Target, the quinol monooxygenase YgiN from Burkholderiales (possibly a single domain of the protein): MGKTTMVRYKTHPGHAARNAELIAQVFAALARDRPAGIRYLVLRAEDGLSFTHVATLEDGLPVHPLTSLPEFQAFVADIRTRCEVPPEQTGAEVLGRYPA

Starting binder, a nanobody (VHH): QVQLQESGGGLVAAGGSLRLSCAASGNTDRLLLTGWYRQAPGKERELVASILVFGFTAYADSVKGRFTISRDNAKNTVYLAMASLKPEDTAVYYCAAATKLRNPNVRLKPEDYDYWGQGTQVTVSS

Predicted complex (target, then binder):
Amino acid sequence: MGKTTMVRYKTHPGHAARNAELIAQVFAALARDRPAGIRYLVLRAEDGLSFTHVATLEDGLPVHPLTSLPEFQAFVADIRTRCEVPPEQTGAEVLGRYPA
Amino acid sequence: QVQLQESGGGLVAAGGSLRLSCAASGNTDRLLLTGWYRQAPGKERELVASILVFGFTAYADSVKGRFTISRDNAKNTVYLAMASLKPEDTAVYYCAAATKLRNPNVRLKPEDYDYWGQGTQVTVSS
């Protein structure tokens, strides 16, 4: 069974566009490399500043499918300095997904 | 500029539980990865678990299902909850932190970490 993590944060107003651009680069890299064992969703709230990441990783992966990407490393490198409300991570249980 | 302080070690009977804490202080803003390592007498230091600032985790095969790594951002503290402890878990446990992901593997090698704590002893009696 995979493990699901939920991360929430809010960027400073002047950093939201850059944050979204960095996220787009991560998803382009995922589409390029198509790593197995991850489901990943990123949402930008209606306020334009609040972001939610939901990731489910399979157990036993020898290489983390996100941290192995230079694009993800670039995204996280200064994430705390982009944030008015810093990233807060919580574990989560998936109660349902449709489609599966 | 970052100090790591481990706590929570001790003596516990086999089958028991412990929770280790790694409190980080100083310039913690750029920490990306925190890991727990252990070293038993006569053995090399080995990864136990790691957690990325963004919540992704990795575990050694020998501890999966028994140990859980977690983070409390308000306290700048990373925890290792250890359950179903076995005598082979006896070791000095070290906290380590990195500001960069120097290779694509979440399981960074000891030389990839920028900061280390002094260690806390965990002893599991049979």

The site on the target comprised helical residues T67, S68, F72, Q73, V76, A77, I79, R80 and T81, strand residues V7 and Q89, and loop residues V63, H64, P86 and P87. Numbering runs sequentially along each chain rather than following an antibody scheme. All structures and outcomes described here were computed, and none was measured in an experiment.

The starting nanobody used all three of its binding loops. In CDR1, T28 made a backbone hydrogen bond to target R80, and L32 touched target V76. In CDR2, L52 met target T67 and F72, V53 lay against target R80, and F54 and F56 each contacted a largely hydrophobic patch that included target F72. In CDR3, L101 reached target T67 and Q73, P104 target S68, and V106 target H64. From the framework, N73 hydrogen-bonded to the backbone of target P87, while R71 sat near the like-charged target R80. Each candidate was made from the running best, initially this design, and compared with it. Substitutions always refer to the binder.

The first candidate, V53→Q in CDR2, was predicted to weaken binding. The valine had rested against target R80, whereas the glutamine could not be placed with confidence. Although arginine ends in a charged group, its stem is a run of methylenes that can support a hydrophobic neighbor. A flexible, polar glutamine may have suited that surface less well, but the uncertain geometry left this an inference. The starting design remained the running best.

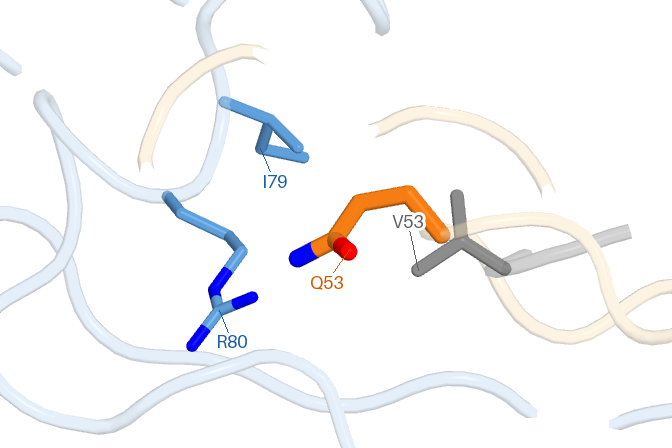
V53→Q near target I79 and R80, with the old side chain in gray, the new one in orange and the target's residues in blue. Here and below, any dashes link polar atoms that lie close in one sampled model; some don't hold up in repeat predictions, and the text doesn't count them.

V53→I + F56→I + L101→F, spanning CDR2 and CDR3, was predicted to be beneficial. Binder I53 kept the contact with target R80 using a slightly larger hydrocarbon side chain. At position 56, phenylalanine had touched target A55, L57, H64, L66 and F72, while isoleucine settled against H64, T67 and F72. Binder F101 retained the leucine's contacts with target T67 and Q73 and extended to F72 and V76. Meanwhile, binder F54 left target F72 and reached P87.

The new side chains plausibly fitted the hydrophobic helical surface better, though no one of them could be credited alone. All three were carried forward in the new running best.

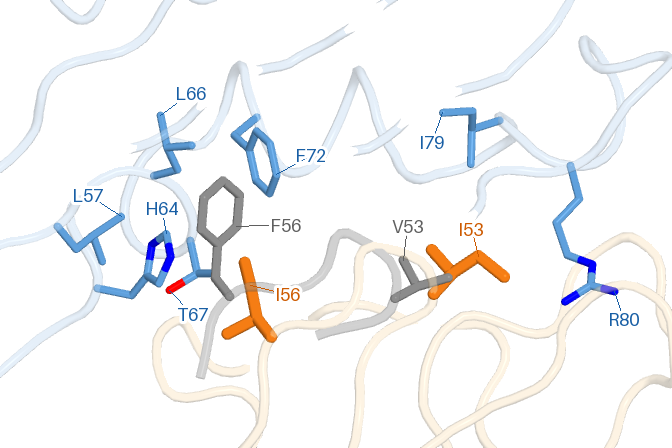
F56→I and V53→I, shown with target L57, H64, L66, T67, F72, I79 and R80.

F101→H in CDR3 was predicted to be strongly deleterious. Histidine still touched target T67 and Q73 but lost the phenylalanine's contacts with F72 and V76. Both side chains are flat rings, yet histidine is smaller and has nitrogens that need hydrogen-bond partners when buried. That polarity probably made it a poor match for the nonpolar part of this patch, and F101 was retained.

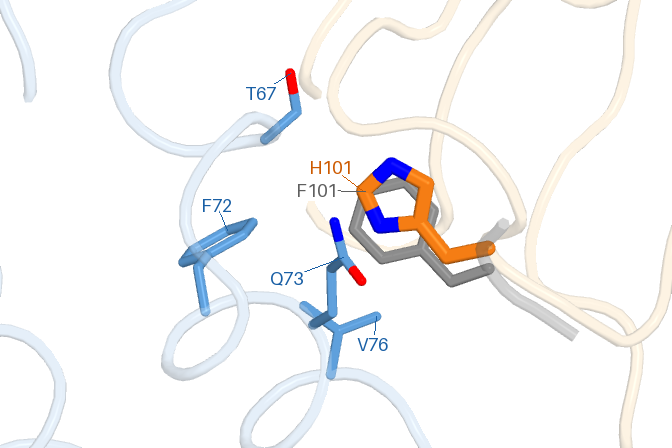
F101→H beside target T67, F72, Q73 and V76.

The predicted effect of L31→Y + F101→P was neutral. In CDR1, tyrosine only grazed target R80, as leucine had. Proline at 101 gave up target T67 and F72, kept Q73 and V76, and added A77. Other contacts shifted too: binder N103 now touched and hydrogen-bonded to target T67, and binder N73 gained a backbone hydrogen bond to target R80, while binder P104 lost its backbone hydrogen bond to target T67 and its contact with S68.

These gains and losses may have offset each other. In this combination, at least, a nonpolar residue could serve at 101 without being aromatic. Neither substitution was adopted.

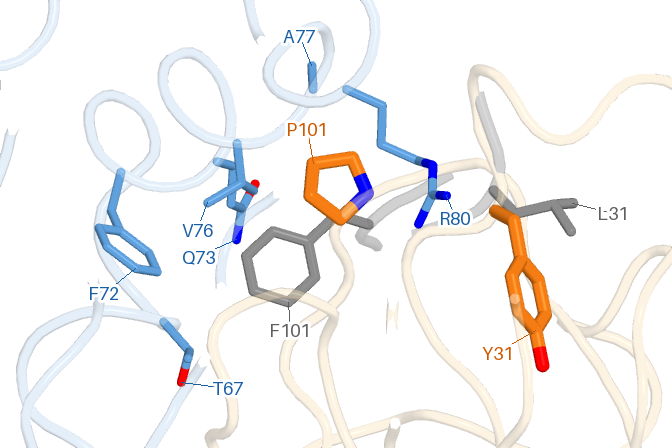
F101→P and L31→Y, shown with target T67, F72, Q73, V76, A77 and R80.

I56→L in CDR2 was predicted to weaken binding substantially. Isoleucine had fitted against target H64, T67 and F72, but the position of the leucine was uncertain. The two residues are isomers, differing in that isoleucine branches next to the backbone and leucine one carbon farther out. The result therefore suggested that shape mattered here as well as hydrophobicity. The running best kept I56.

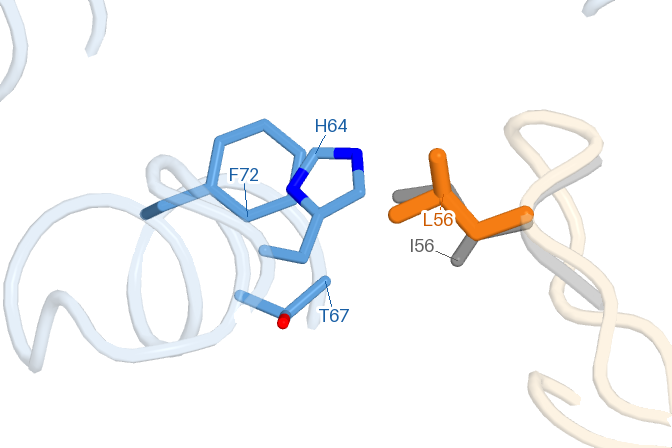
I56→L next to target H64, T67 and F72.

For V106→L in CDR3, the prediction was a large gain in binding strength. The residue's own contacts did not explain it, since valine had rested on target T67 in the running best and leucine merely brushed it. The additions came elsewhere, with binder F54 reaching target F72 and V76, and binder P104 settling against target T67. The longer side chain may have acted indirectly, adjusting how CDR3 and its neighbors sat on the target. This candidate became the running best.

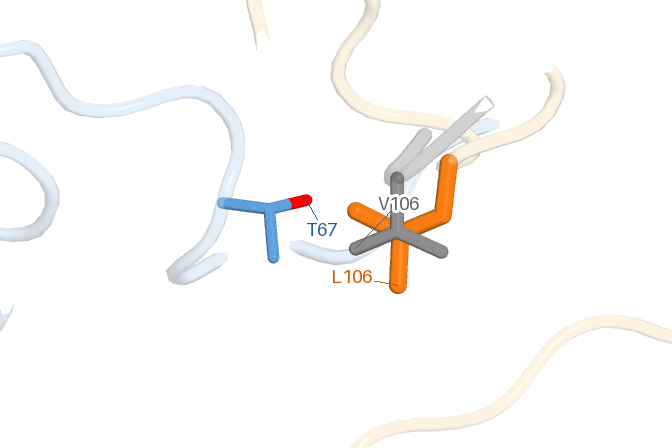
V106→L near target T67.

Back in CDR2, I56→A was predicted to be very harmful. Alanine kept only target H64, losing the isoleucine's contacts with T67 and F72. Binder L52 gained target V76, but binder D29 lost target T81, and binder P104 no longer rested against target T67. A lone methyl group probably left space unfilled. Together with the leucine result, this suggested that position 56 needed enough bulk in a particular shape, and isoleucine stayed.

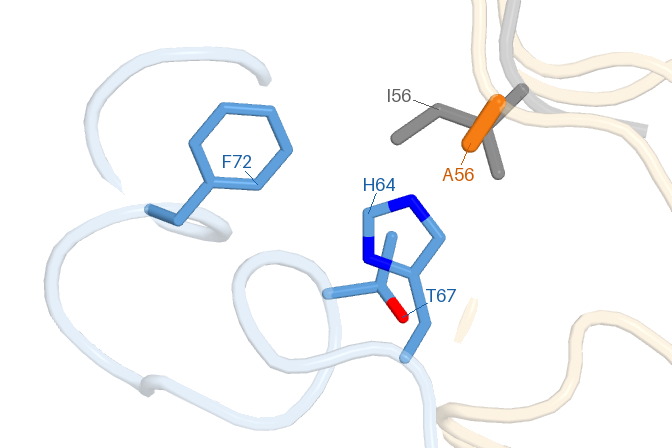
I56→A with target H64, T67 and F72.

A large loss of binding strength was predicted for P104→I in CDR3. Proline had lain against target V63, T67 and S68 and made a backbone hydrogen bond to T67. Isoleucine preserved that bond and the contacts with V63 and S68, giving up only the packing against T67. So modest a change hardly accounted for the outcome. Proline's ring restricts the backbone, and it may have helped hold the loop in a shape suited to the target. P104 was kept.

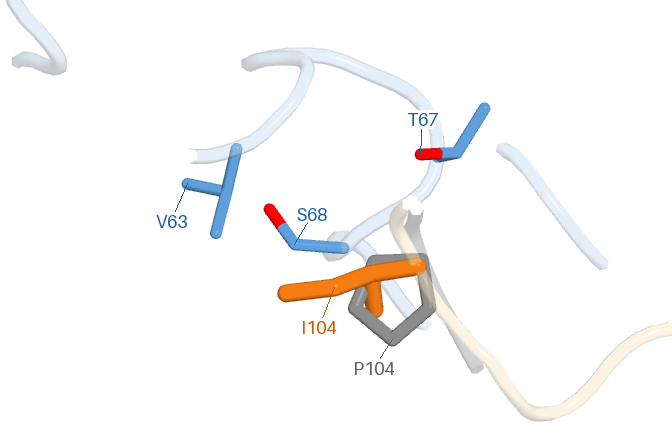
P104→I alongside target V63, T67 and S68.

L52→I + L106→R was predicted to be markedly deleterious. In CDR2, L52 had lightly touched target T67 and F72, whereas isoleucine pressed against T67 alone. In CDR3, arginine made no lasting contact with the target, where leucine had brushed T67. Elsewhere, binder I56 lost target T67, binder L32 lost target A77, and binder I53 exchanged target I79 for V76. Binder F101 gained contact with target F72, and binder D29 formed a backbone hydrogen bond to target R80.

Either the altered branching at 52 or the long, charged side chain at 106 could have disturbed the fit. Their effects could not be separated, and both were discarded.

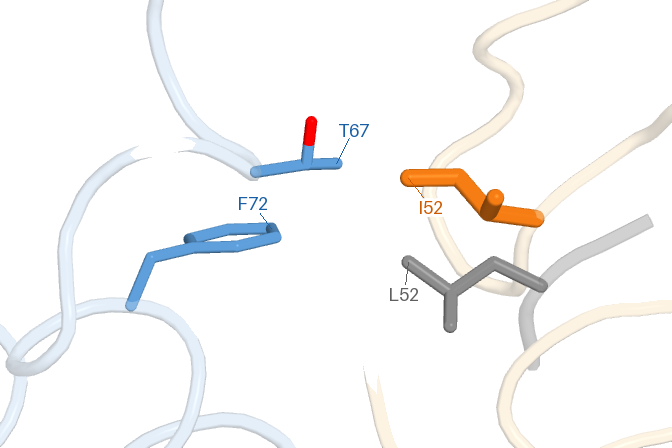
L52→I near target T67 and F72.

The combination I56→F + N103→S + P110→A was predicted to weaken binding sharply. The restored phenylalanine covered the same target H64, T67 and F72 as isoleucine and added L66. CDR3 positions 103 and 110 had no persistent target contact before or after. Binder L106 moved closer to target T67, but binder F54 lost target V76 and binder P104 lost its packing against target T67.

The larger ring may have displaced its neighbors, or removing a proline may have loosened CDR3. Whatever the cause, a broader footprint at 56 did not ensure a better prediction, and the running best was unchanged.

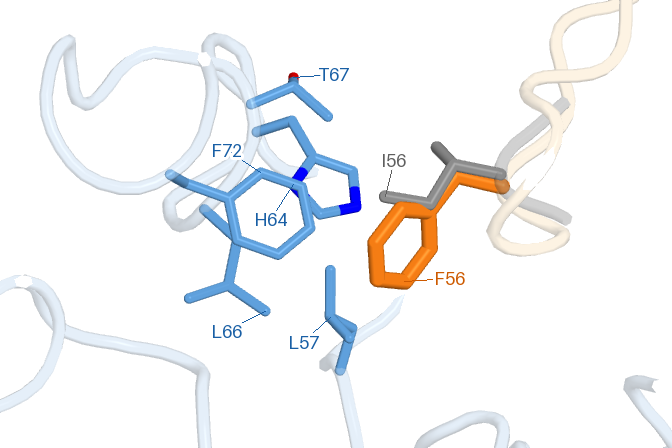
I56→F, shown with target L57, H64, L66, T67 and F72.

L32→I + F54→V, in CDR1 and CDR2, was predicted to strengthen binding. Binder I32 kept the leucine's contacts with target V76 and A77. Binder F54 had made extensive contact with target V7, Y9, H53, F72, F75, V76, I79 and P87, while the much smaller valine only skimmed V7, F72, V76, I79 and Q89. Binder L52 gained target V76, and binder P104 lost target V63.

The contacts alone did not explain the improvement. The phenylalanine may have been crowded, or the two β-branched residues may have steadied their loops, and neither substitution was tested alone. Both entered the running best.

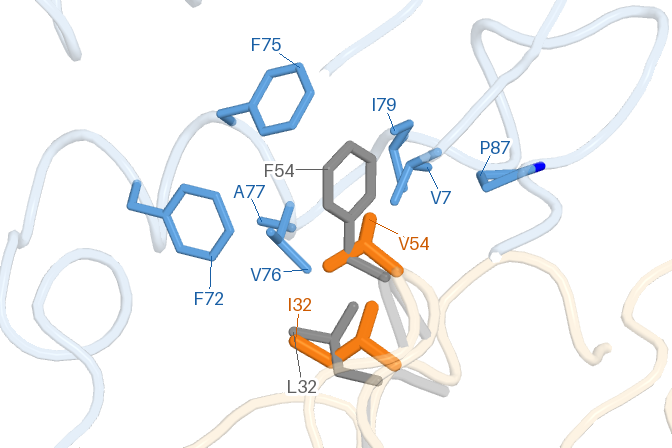
F54→V and L32→I among target V7, F72, F75, V76, A77, I79 and P87.

N103→S + D112→Q in CDR3 was predicted to be harmless. Neither position engaged the target consistently, with either the old or the new residue. Binder G55 gained a backbone hydrogen bond to target Q89 and binder F101 gained contact with target V76, without an evident advantage. The pair was not adopted, but its tolerance in this background made N103→S a less likely cause of the earlier setback.

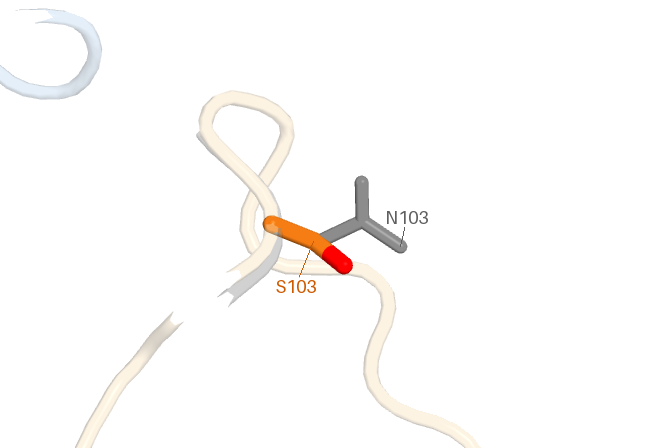
N103→S, with no target residue close enough to be drawn.

L108→Q, also in CDR3, left predicted binding about the same. Neither leucine nor glutamine held a contact with the target, although binder L52 lost target V76. Introducing glutamine had been unfavorable at interface position 53, but here it presumably had little packing against the target to disrupt. The running best retained L108.

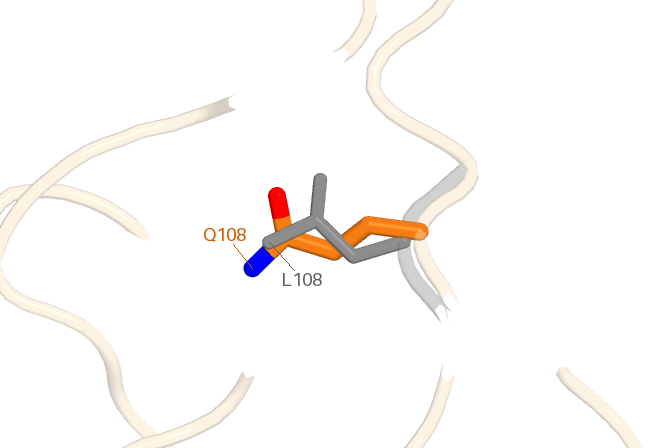
L108→Q, with no target residue near enough to appear.

Combining N103→S + L108→Q + K109→P was likewise predicted to be neutral. All three CDR3 positions remained without stable target contacts. Binder F101 acquired a backbone hydrogen bond to target Q73, while binder L52 again lost target V76. This stretch of the loop appeared to accommodate even a proline in place of a flexible, charged lysine, but with no advantage the substitutions were not kept.

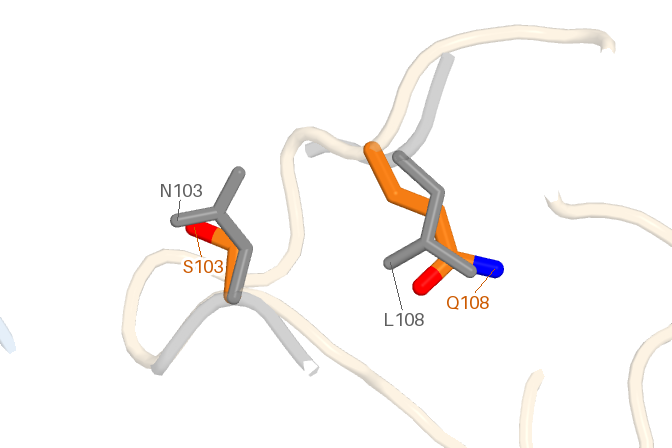
N103→S and L108→Q, with no target residue within drawing range.

With K109→P + D112→Q, no appreciable change in binding was predicted. Neither position had a lasting contact with the target before or after, and no contacts shifted elsewhere. The pair removed a positive and a negative charge, which apparently contributed little together to recognizing the target. The running best stood.

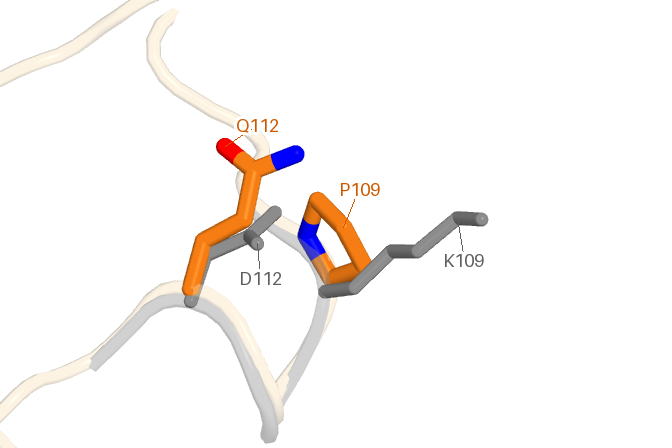
K109→P and D112→Q, with no target residue close enough to show.

On its own, D112→Q was predicted to be neutral. Glutamine, like aspartate, made no regular contact with the target, and the added contact between binder F101 and target V76 brought no clear benefit. Isolating the substitution suggested that the negative charge at 112 was dispensable, although removing it offered no gain. D112 stayed.

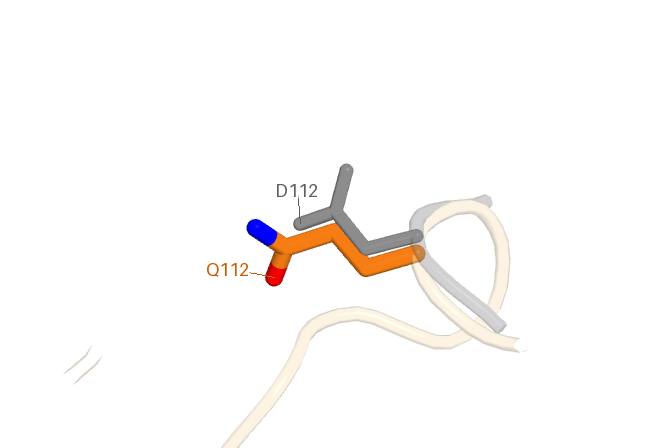
D112→Q, with no target residue near enough to be drawn.

L106→F in CDR3 was predicted to be highly harmful. Phenylalanine pressed against target T67, which leucine had only brushed. Binder P104 lost target S68, and contact with target I79 passed from binder I53 to binder V54. Both valine and phenylalanine had now made firmer contact with target T67 than leucine did, yet both had worse predicted outcomes. Leucine's size and shape may have mattered chiefly for positioning the surrounding loop, and it was retained.

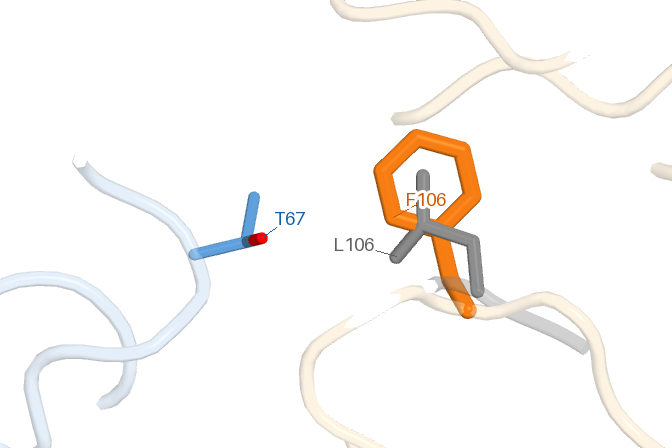
L106→F beside target T67.

R102→Y + K109→P + D112→Q made little difference to predicted binding. None of these CDR3 positions held a persistent target contact in either form, and binder G55 gained a backbone hydrogen bond to target Q89. Even next to binder F101, an added aromatic ring apparently found no useful target surface. The substitutions were not carried forward.

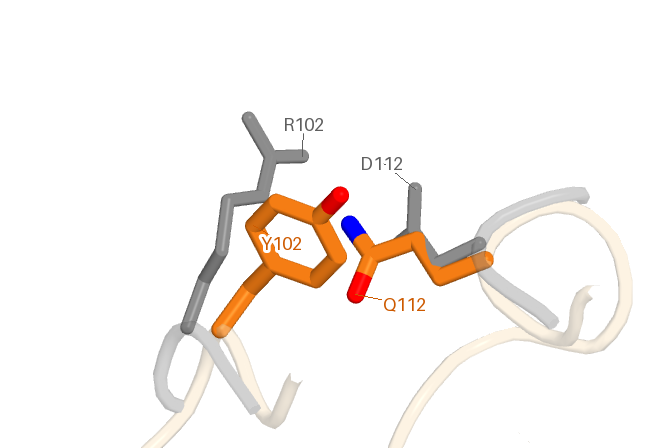
R102→Y and D112→Q, with no target residue close enough to appear.

The overall best design carried L32→I + V53→I + F54→V + F56→I + L101→F + V106→L and was predicted to bind far more strongly than the starting nanobody, with a confidently modelled interface.

Its sequence was: QVQLQESGGGLVAAGGSLRLSCAASGNTDRLILTGWYRQAPGKERELVASILIVGITAYADSVKGRFTISRDNAKNTVYLAMASLKPEDTAVYYCAAATKFRNPNLRLKPEDYDYWGQGTQVTVSS

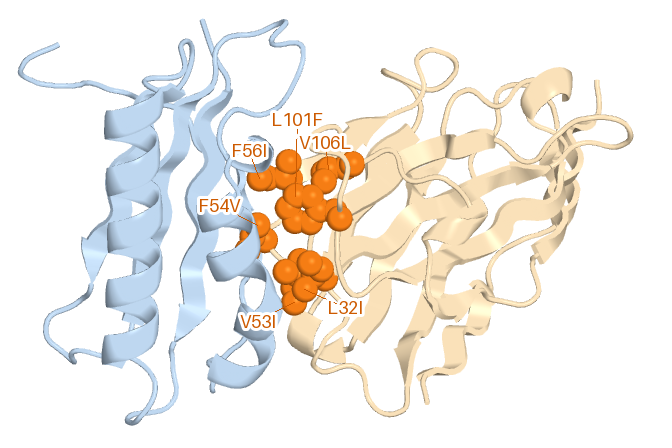
The whole final complex, with the target in pale blue, the binder in pale orange and the side chains that differ from the start as orange spheres.

Taken together, the predictions favored closely fitted nonpolar side chains along the target's helical surface. Binder I32 and L52 met target V76, with I32 also reaching A77. Binder I53 lay against target I79 and R80, I56 against target H64, T67 and F72, and F101 against target T67 and Q73. Binder P104 touched target S68 and made a backbone hydrogen bond to T67. Around these, binder D29 contacted target T81, framework N73 and N76 hydrogen-bonded to target R80, and N73 also engaged target P86 and the backbone of P87. Those supporting residues were never varied.

The clearest predicted preferences were for isoleucine at binder position 56, proline at 104 and leucine at 106, with nonpolar residues at 53 and 101. Valine at 54 was favored together with isoleucine at 32. The predictions argued against polar replacements such as glutamine at 53 or histidine at 101, against shrinking or reshaping the side chain at 56, and against isoleucine at 104 or an aromatic ring at 106. The substitutions tried at 102, 103, 108, 109 and 112 offered no predicted gain. For this target, the predictions favored side chains whose shapes let the loops sit well together, even when those side chains made fewer contacts of their own.